The target was an NADPH-dependent FMN reductase-like domain-containing protein from Bacillaceae.

Target sequence: MMNQRLKIAAVCGSLRKDSFNKKLLQAIEEEAKDQWEMTFMEIGTLPLFNEDLEKEGDPEEVVAFRDQLREADGVLIITPEYNSGIPGGLKNALDWASRPPRKAVLNGMPAAVAGATPGSGGTGLSQMQLRQTLVAMNVNVMSAPKVLVGEVHKKINHETMKLEDERTLTHLQGFIHGFTEFVELYKGKGS

Starting minibinder sequence: GDDDDADEEFESFEDMLDAIARLADSGRRSKAKRIALRALRDPAAYTDNEMRMLRMFWNYYFQ

All structures and outcomes here were predicted by computation, and none was checked by experiment.

The first variant swapped the binder's Phe13 to Val, Ser30 to Gly, Met53 to Leu and Phe57 to Val. On the target, Phe13 had touched His158; Met53 had lain among Phe20, His153, Ile156, His158 and Met161; and Phe57 had met Phe20, Pro118 and His153. Ser30 had no lasting contact. Affinity was estimated to be higher than at the start, and this became the parent sequence. Leu53 kept the same neighbors, Val57 kept only Phe20, and binder Glu14 replaced position 13 against His158. Smaller side chains may have let the helices settle better.

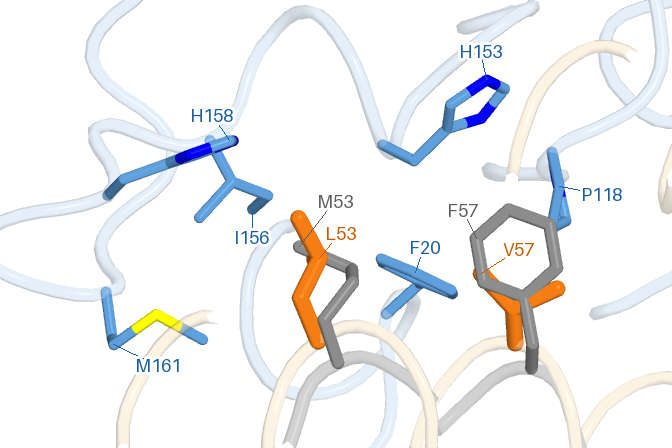
Met53 to Leu and Phe57 to Val near target Phe20, Pro118 and His153, with old side chains gray, new ones orange and target residues blue. The close-ups each come from a single predicted structure, whose polar contacts are dashed; a bond that most other predictions lack is treated as absent in the text.

Next came Asn49 to Met, Arg52 to Glu and Leu53 to Lys. Asn49 had hydrogen-bonded to the target's His158 backbone, Arg52 had formed a salt bridge with target Asp18, and Leu53 had occupied the Phe20 pocket. Predicted binding strength shrank sharply. That bond and bridge disappeared, and Lys53 left Phe20 to bond with the target backbone. Placing charge in a largely nonpolar pocket was probably costly.

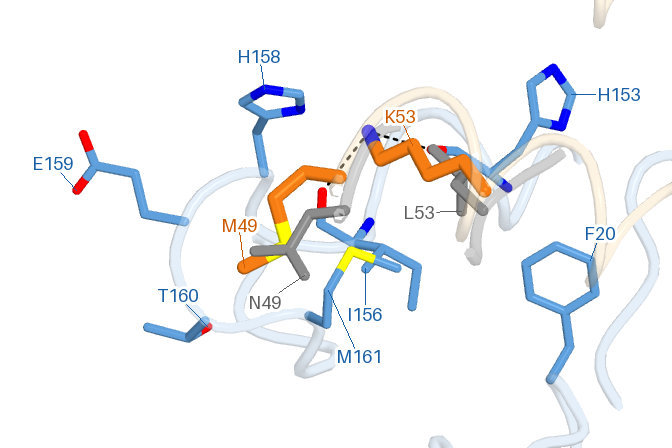
Leu53 to Lys and Asn49 to Met near target Phe20, His158 and Met161.

The binder's Asp18 was then swapped to Ser, with Ser26 to Gly and Asn59 to Asp. Asp18 had bonded to target His153 and Lys154, Asn59 had rested against target Arg16, and Ser26 had no regular partner. Modelled binding was stronger, making this the parent sequence. Ser18 bonded to His153 through both backbone and side chain, Asp59 formed a salt bridge with Arg16, and binder Glu14 gained a hydrogen bond to target His158. Together these plausibly outweighed the lost Lys154 bridge.

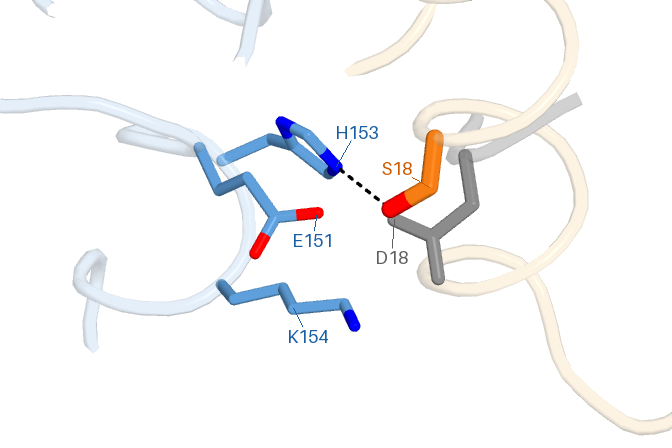
Binder Asp18 to Ser beside target Glu151, His153 and Lys154.

Another variant combined Glu14 to Asp, Ser18 to Asp, Leu53 to Met and Asp59 to Glu. The old residues had engaged, respectively, the target's Lys154 and His158, its His153, its Phe20 pocket and its Arg16. Affinity was estimated to be lower than that of the parent sequence. Met53 kept the pocket contacts, and binder Asp18 regained the Lys154 bridge. However, position 14's packing, the backbone bond to His153 and the Arg16 bridge were lost, and any of these could have mattered.

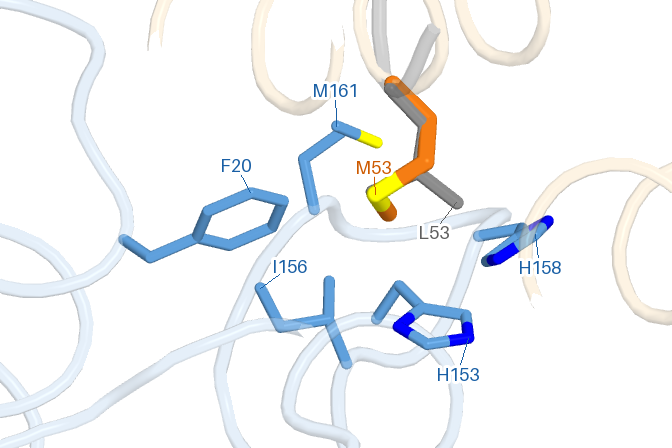
Leu53 to Met among target Phe20, His153, Ile156, His158 and Met161.

Met56 to Asn, Asp59 to Glu and Tyr60 to Phe followed. Met56 had covered target Asp18, Ser19, Phe20 and Lys23, and Asp59 had paired with Arg16. Tyr60 had lain against target Pro80, Tyr82, Thr117 and Pro118, bonding to Thr117 and the Glu81 backbone. Computed binding strength fell steeply. Glu59 kept the bridge, but Asn56 traded packing for hydrogen bonds, and Phe60 lost both of tyrosine's bonds. Reduced packing and the missing hydroxyl were the likely causes.

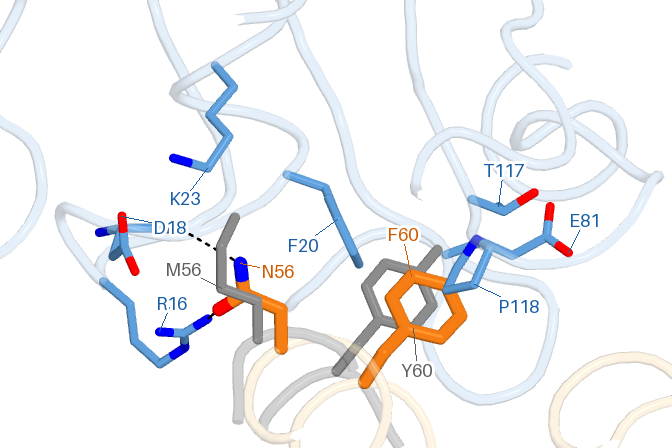
Tyr60 to Phe and Met56 to Asn near target Phe20, Glu81 and Thr117.

Ala21 to Arg came with Arg29 to Lys and Gln63 to Tyr. Of the old residues, only Ala21 had held a steady contact, with target Pro118. Binding after these swaps was predicted to be much weaker. No reliable bound arrangement emerged, so contacts could not explain the result, though arginine may have been too bulky for alanine's place.

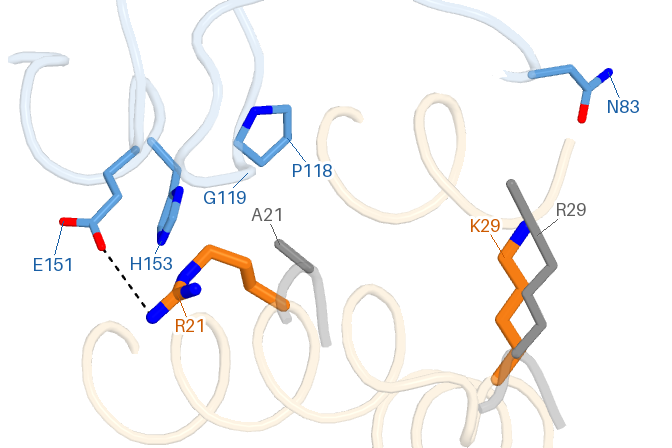
Ala21 to Arg and Arg29 to Lys, with target Pro118, Gly119 and His153.

The next swaps were Glu14 to Gln, Leu17 to Arg and Asp59 to Glu. On the target, Glu14 had touched Lys154 and His158, Leu17 had leaned on His153, and Asp59 had paired with Arg16. Estimated affinity was far below that of the parent sequence. The binder could not be placed with confidence. Arg17 was a plausible culprit, since it put a long, charged side chain at a nonpolar contact.

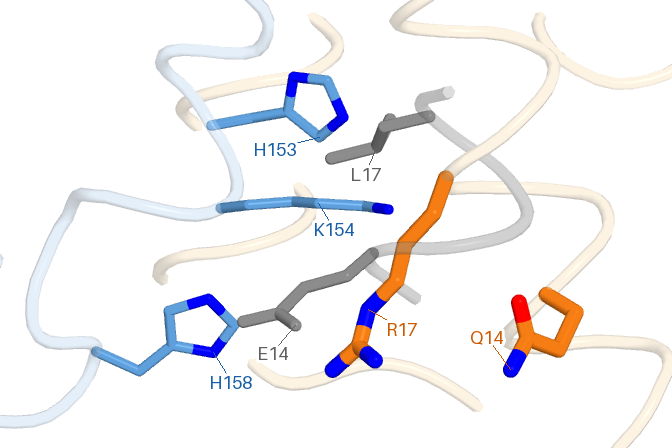
Glu14 to Gln and Leu17 to Arg, laid onto the parent sequence's pose near target His153, Lys154 and His158.

Leu53 to Glu, Val57 to Ala and Tyr61 to Ile were tried together. Leu53 had filled the pocket, Val57 had touched target Phe20 and Pro118, and Tyr61 had met Pro118 while bonding to the target's Gly119 backbone. The expected strength of binding dropped greatly. Glu53 bonded to target His158 but lost Ile156 and Met161, Ala57 no longer reached Pro118, and Ile61 lacked the Gly119 bond. The pocket again seemed ill suited to charge, although that swap was not isolated.

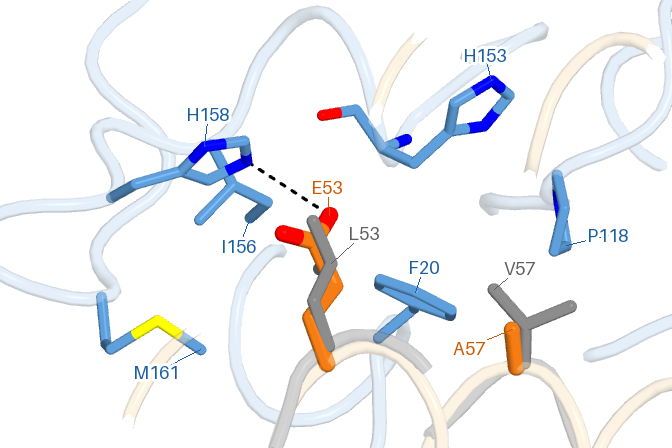
Leu53 to Glu and Val57 to Ala near target Phe20, Pro118 and His158.

A further variant carried Met56 to Lys, Asp59 to Gln and Tyr60 to His. The old side chains had engaged the target around Phe20, Arg16 and Thr117, respectively. Modelled binding was far weaker. The complex was too uncertain to read contacts from. Lys56 might have been repelled by target Lys23, and histidine was perhaps too short to reproduce tyrosine's bonds.

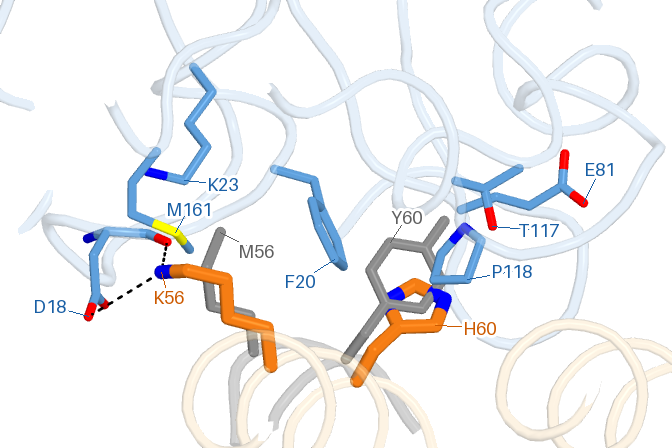
Tyr60 to His and Met56 to Lys near target Lys23, Glu81 and Thr117.

Glu14 to Arg was combined with Val57 to Thr, Asp59 to Glu and Tyr60 to Phe. The old residues' target partners had included Lys154, Phe20, Arg16 and Thr117, in that order. Affinity was estimated to be much lower than the parent sequence's. Arg14 still lay against Lys154 and Glu59 kept the bridge, but Thr57 only grazed the target, Phe60 lacked tyrosine's hydrogen bonds, and binder Leu53 slipped off Phe20. The binder's third helix had probably loosened.

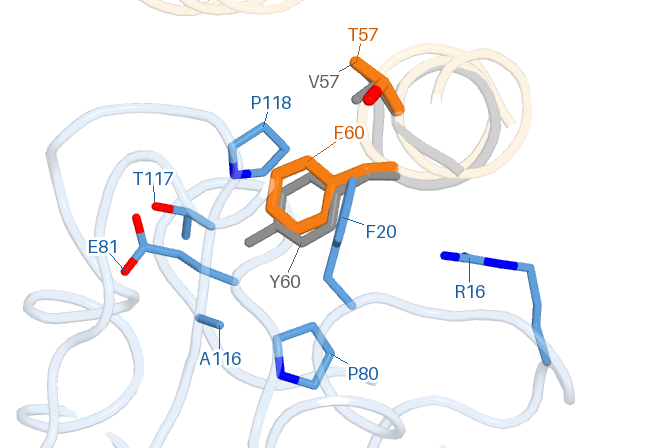
Tyr60 to Phe and Val57 to Thr near target Phe20, Thr117 and Pro118.

Then came Asp15 to Glu, Arg29 to Lys, Tyr60 to Phe and Gln63 to Met. Only Tyr60 had consistently touched the target, at the Glu81 and Thr117 loops. Predicted binding strength shrank. Phe60 stayed against target Thr117 and Pro118 but lost both hydrogen bonds and its contact with Pro80 and Tyr82. Because the other new residues made no lasting contact, this was the clearest suggestion that the hydroxyl mattered.

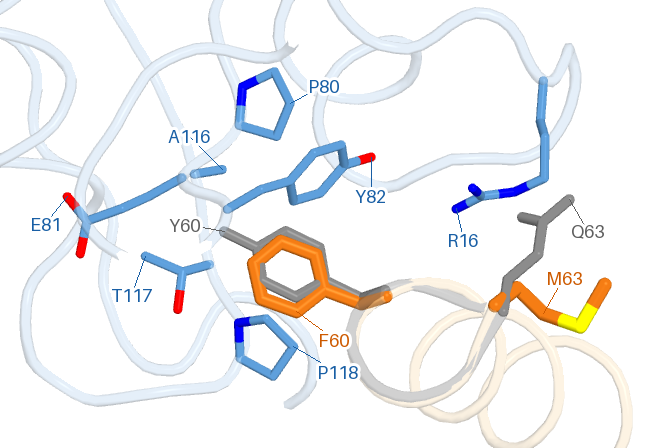
Tyr60 to Phe and Gln63 to Met near target Glu81, Tyr82 and Thr117.

Ser18 to Thr, Arg52 to Glu and Leu53 to His changed residues that had met the target's His153, Asp18 and Phe20 pocket, respectively. Binding afterward was computed to be much weaker. Thr18 lost the backbone bond to His153, His53 lost target His158, and Glu52 sat near the like charge of target Asp18. Turning a salt bridge into a repulsion likely contributed, as may the more polar pocket residue.

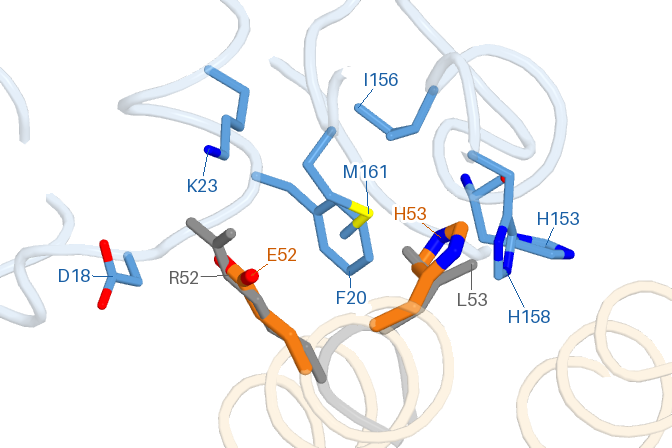
Leu53 to His and Arg52 to Glu near target Asp18, Phe20 and His153.

Gly1 to Asn, Leu23 to Tyr and Trp58 to Tyr altered binder positions with no persistent target contact. Affinity was estimated to be close to that of the parent sequence, which was retained. The new residues also stayed out of the interface, presumably why little changed.

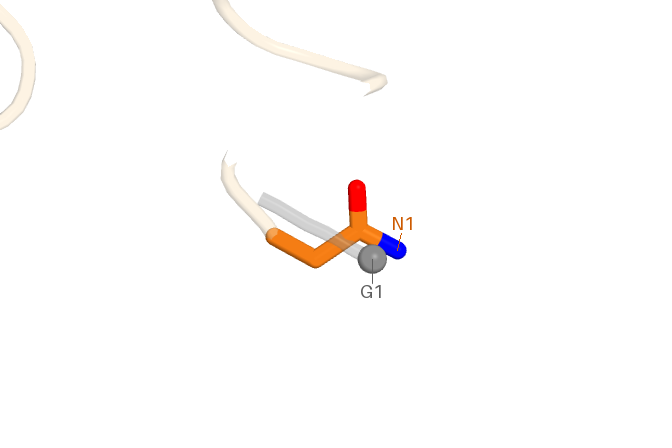
Gly1 to Asn, with no target residue near enough to draw.

The following variant held Glu14 to Gln, Asp25 to His, Leu53 to Phe and Tyr60 to Trp. Glu14 had touched target Lys154 and His158, Asp25 had brushed target Gly119 and Ser120, Leu53 had filled the pocket, and Tyr60 had bonded to Glu81 and Thr117. Modelled binding strength declined sharply. No trustworthy placement was found, so it remained a guess that the larger rings at 53 and 60 overfilled their sites.

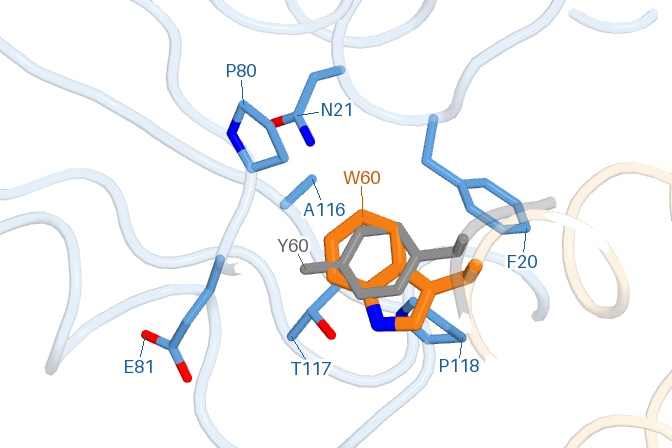
Tyr60 to Trp among target Pro80, Glu81, Thr117 and Pro118.

Asn49 to Asp, Met56 to Thr and Tyr61 to Phe came next. Asn49 and Tyr61 had bonded to the target backbone at His158 and Gly119, while Met56 had spanned the patch around Phe20. Binding was expected to be far weaker. Both backbone bonds vanished, Thr56 reached only Phe20, and binder Arg52 lost its bridge to target Asp18. These losses along one helix probably added up.

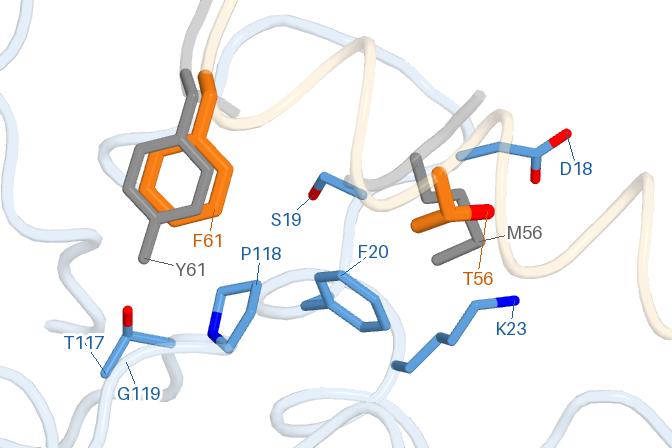
Met56 to Thr and Tyr61 to Phe near target Phe20, Pro118 and Gly119.

Ala6 to Gly accompanied Glu14 to Asn and Leu17 to Val. Ala6 had no stable contact, Glu14 had met target Lys154 and His158, and Leu17 had rested on target His153. Estimated affinity was higher, and this became the parent sequence. Asn14 kept the His158 bond and added packing and a backbone hydrogen bond with His153, which Val17 still touched. Binder Asn49 gained a bond to the target's Glu159 backbone. Shorter side chains may have let the first helix sit closer, despite some lost packing at 53 and 57.

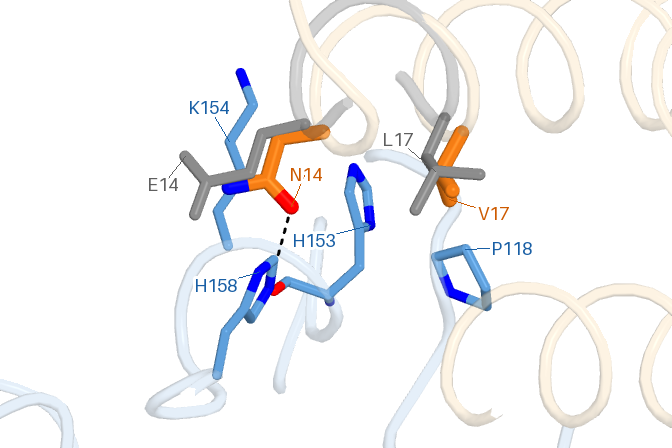
Glu14 to Asn and Leu17 to Val beside target His153, Lys154 and His158.

Arg52 to His, Tyr61 to Ala and Gln63 to Phe were made on that background. Arg52 had paired with target Asp18, Tyr61 had engaged target Pro118 and Gly119, and Gln63 had skimmed target Arg16. Predicted binding strength fell greatly. His52 kept its packing without the salt bridge, and Ala61 lost hold of the target. A new contact between Phe63 and target Tyr82 apparently could not compensate.

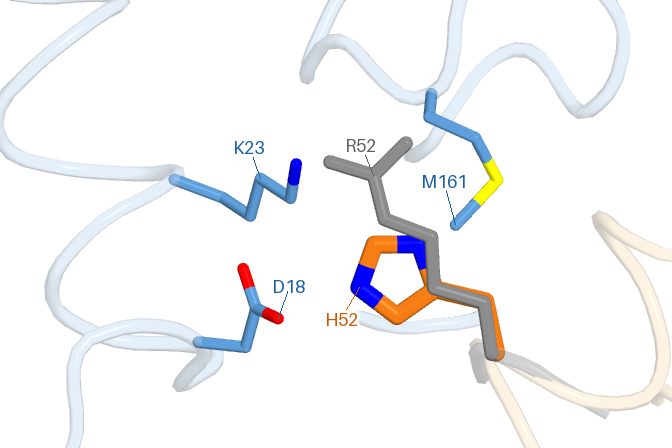
Arg52 to His near target Asp18, Lys23 and Met161.

The best design, predicted to bind far better than the start, carried Ala6 to Gly, Phe13 to Val, Glu14 to Asn, Leu17 to Val, Asp18 to Ser, Ser26 to Gly, Ser30 to Gly, Met53 to Leu, Phe57 to Val and Asn59 to Asp.

Final sequence: GDDDDGDEEFESVNDMVSAIARLADGGRRGKAKRIALRALRDPAAYTDNEMRLLRMVWDYYFQ

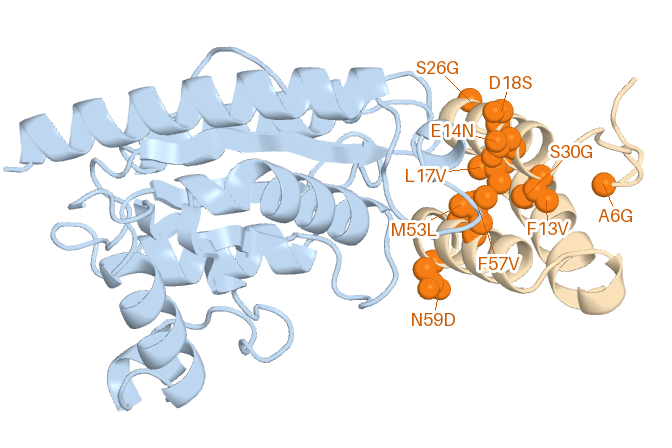
The final complex, with the target pale blue, the binder pale orange and side chains that differ from the start as orange spheres.

Although swaps always came in groups, the predictions favored a consistent pattern. On the binder's third helix, they preferred nonpolar Leu53, Met56 and Val57 around target Phe20, with Tyr60 and Tyr61 hydrogen-bonding to the target's Glu81, Thr117 and Gly119. Around that core, they favored Arg52 opposite target Asp18, Asp59 opposite target Arg16, and Asn49 against the target backbone. On the first helix, they preferred compact residues: Asn14, Val17 and Ser18 at target His153, and Ala21 at target Pro118. The changes to avoid, on this evidence, were charge or rings at 53, polar residues at 56, arginine at 17 or 21, and replacement of Arg52 or either tyrosine.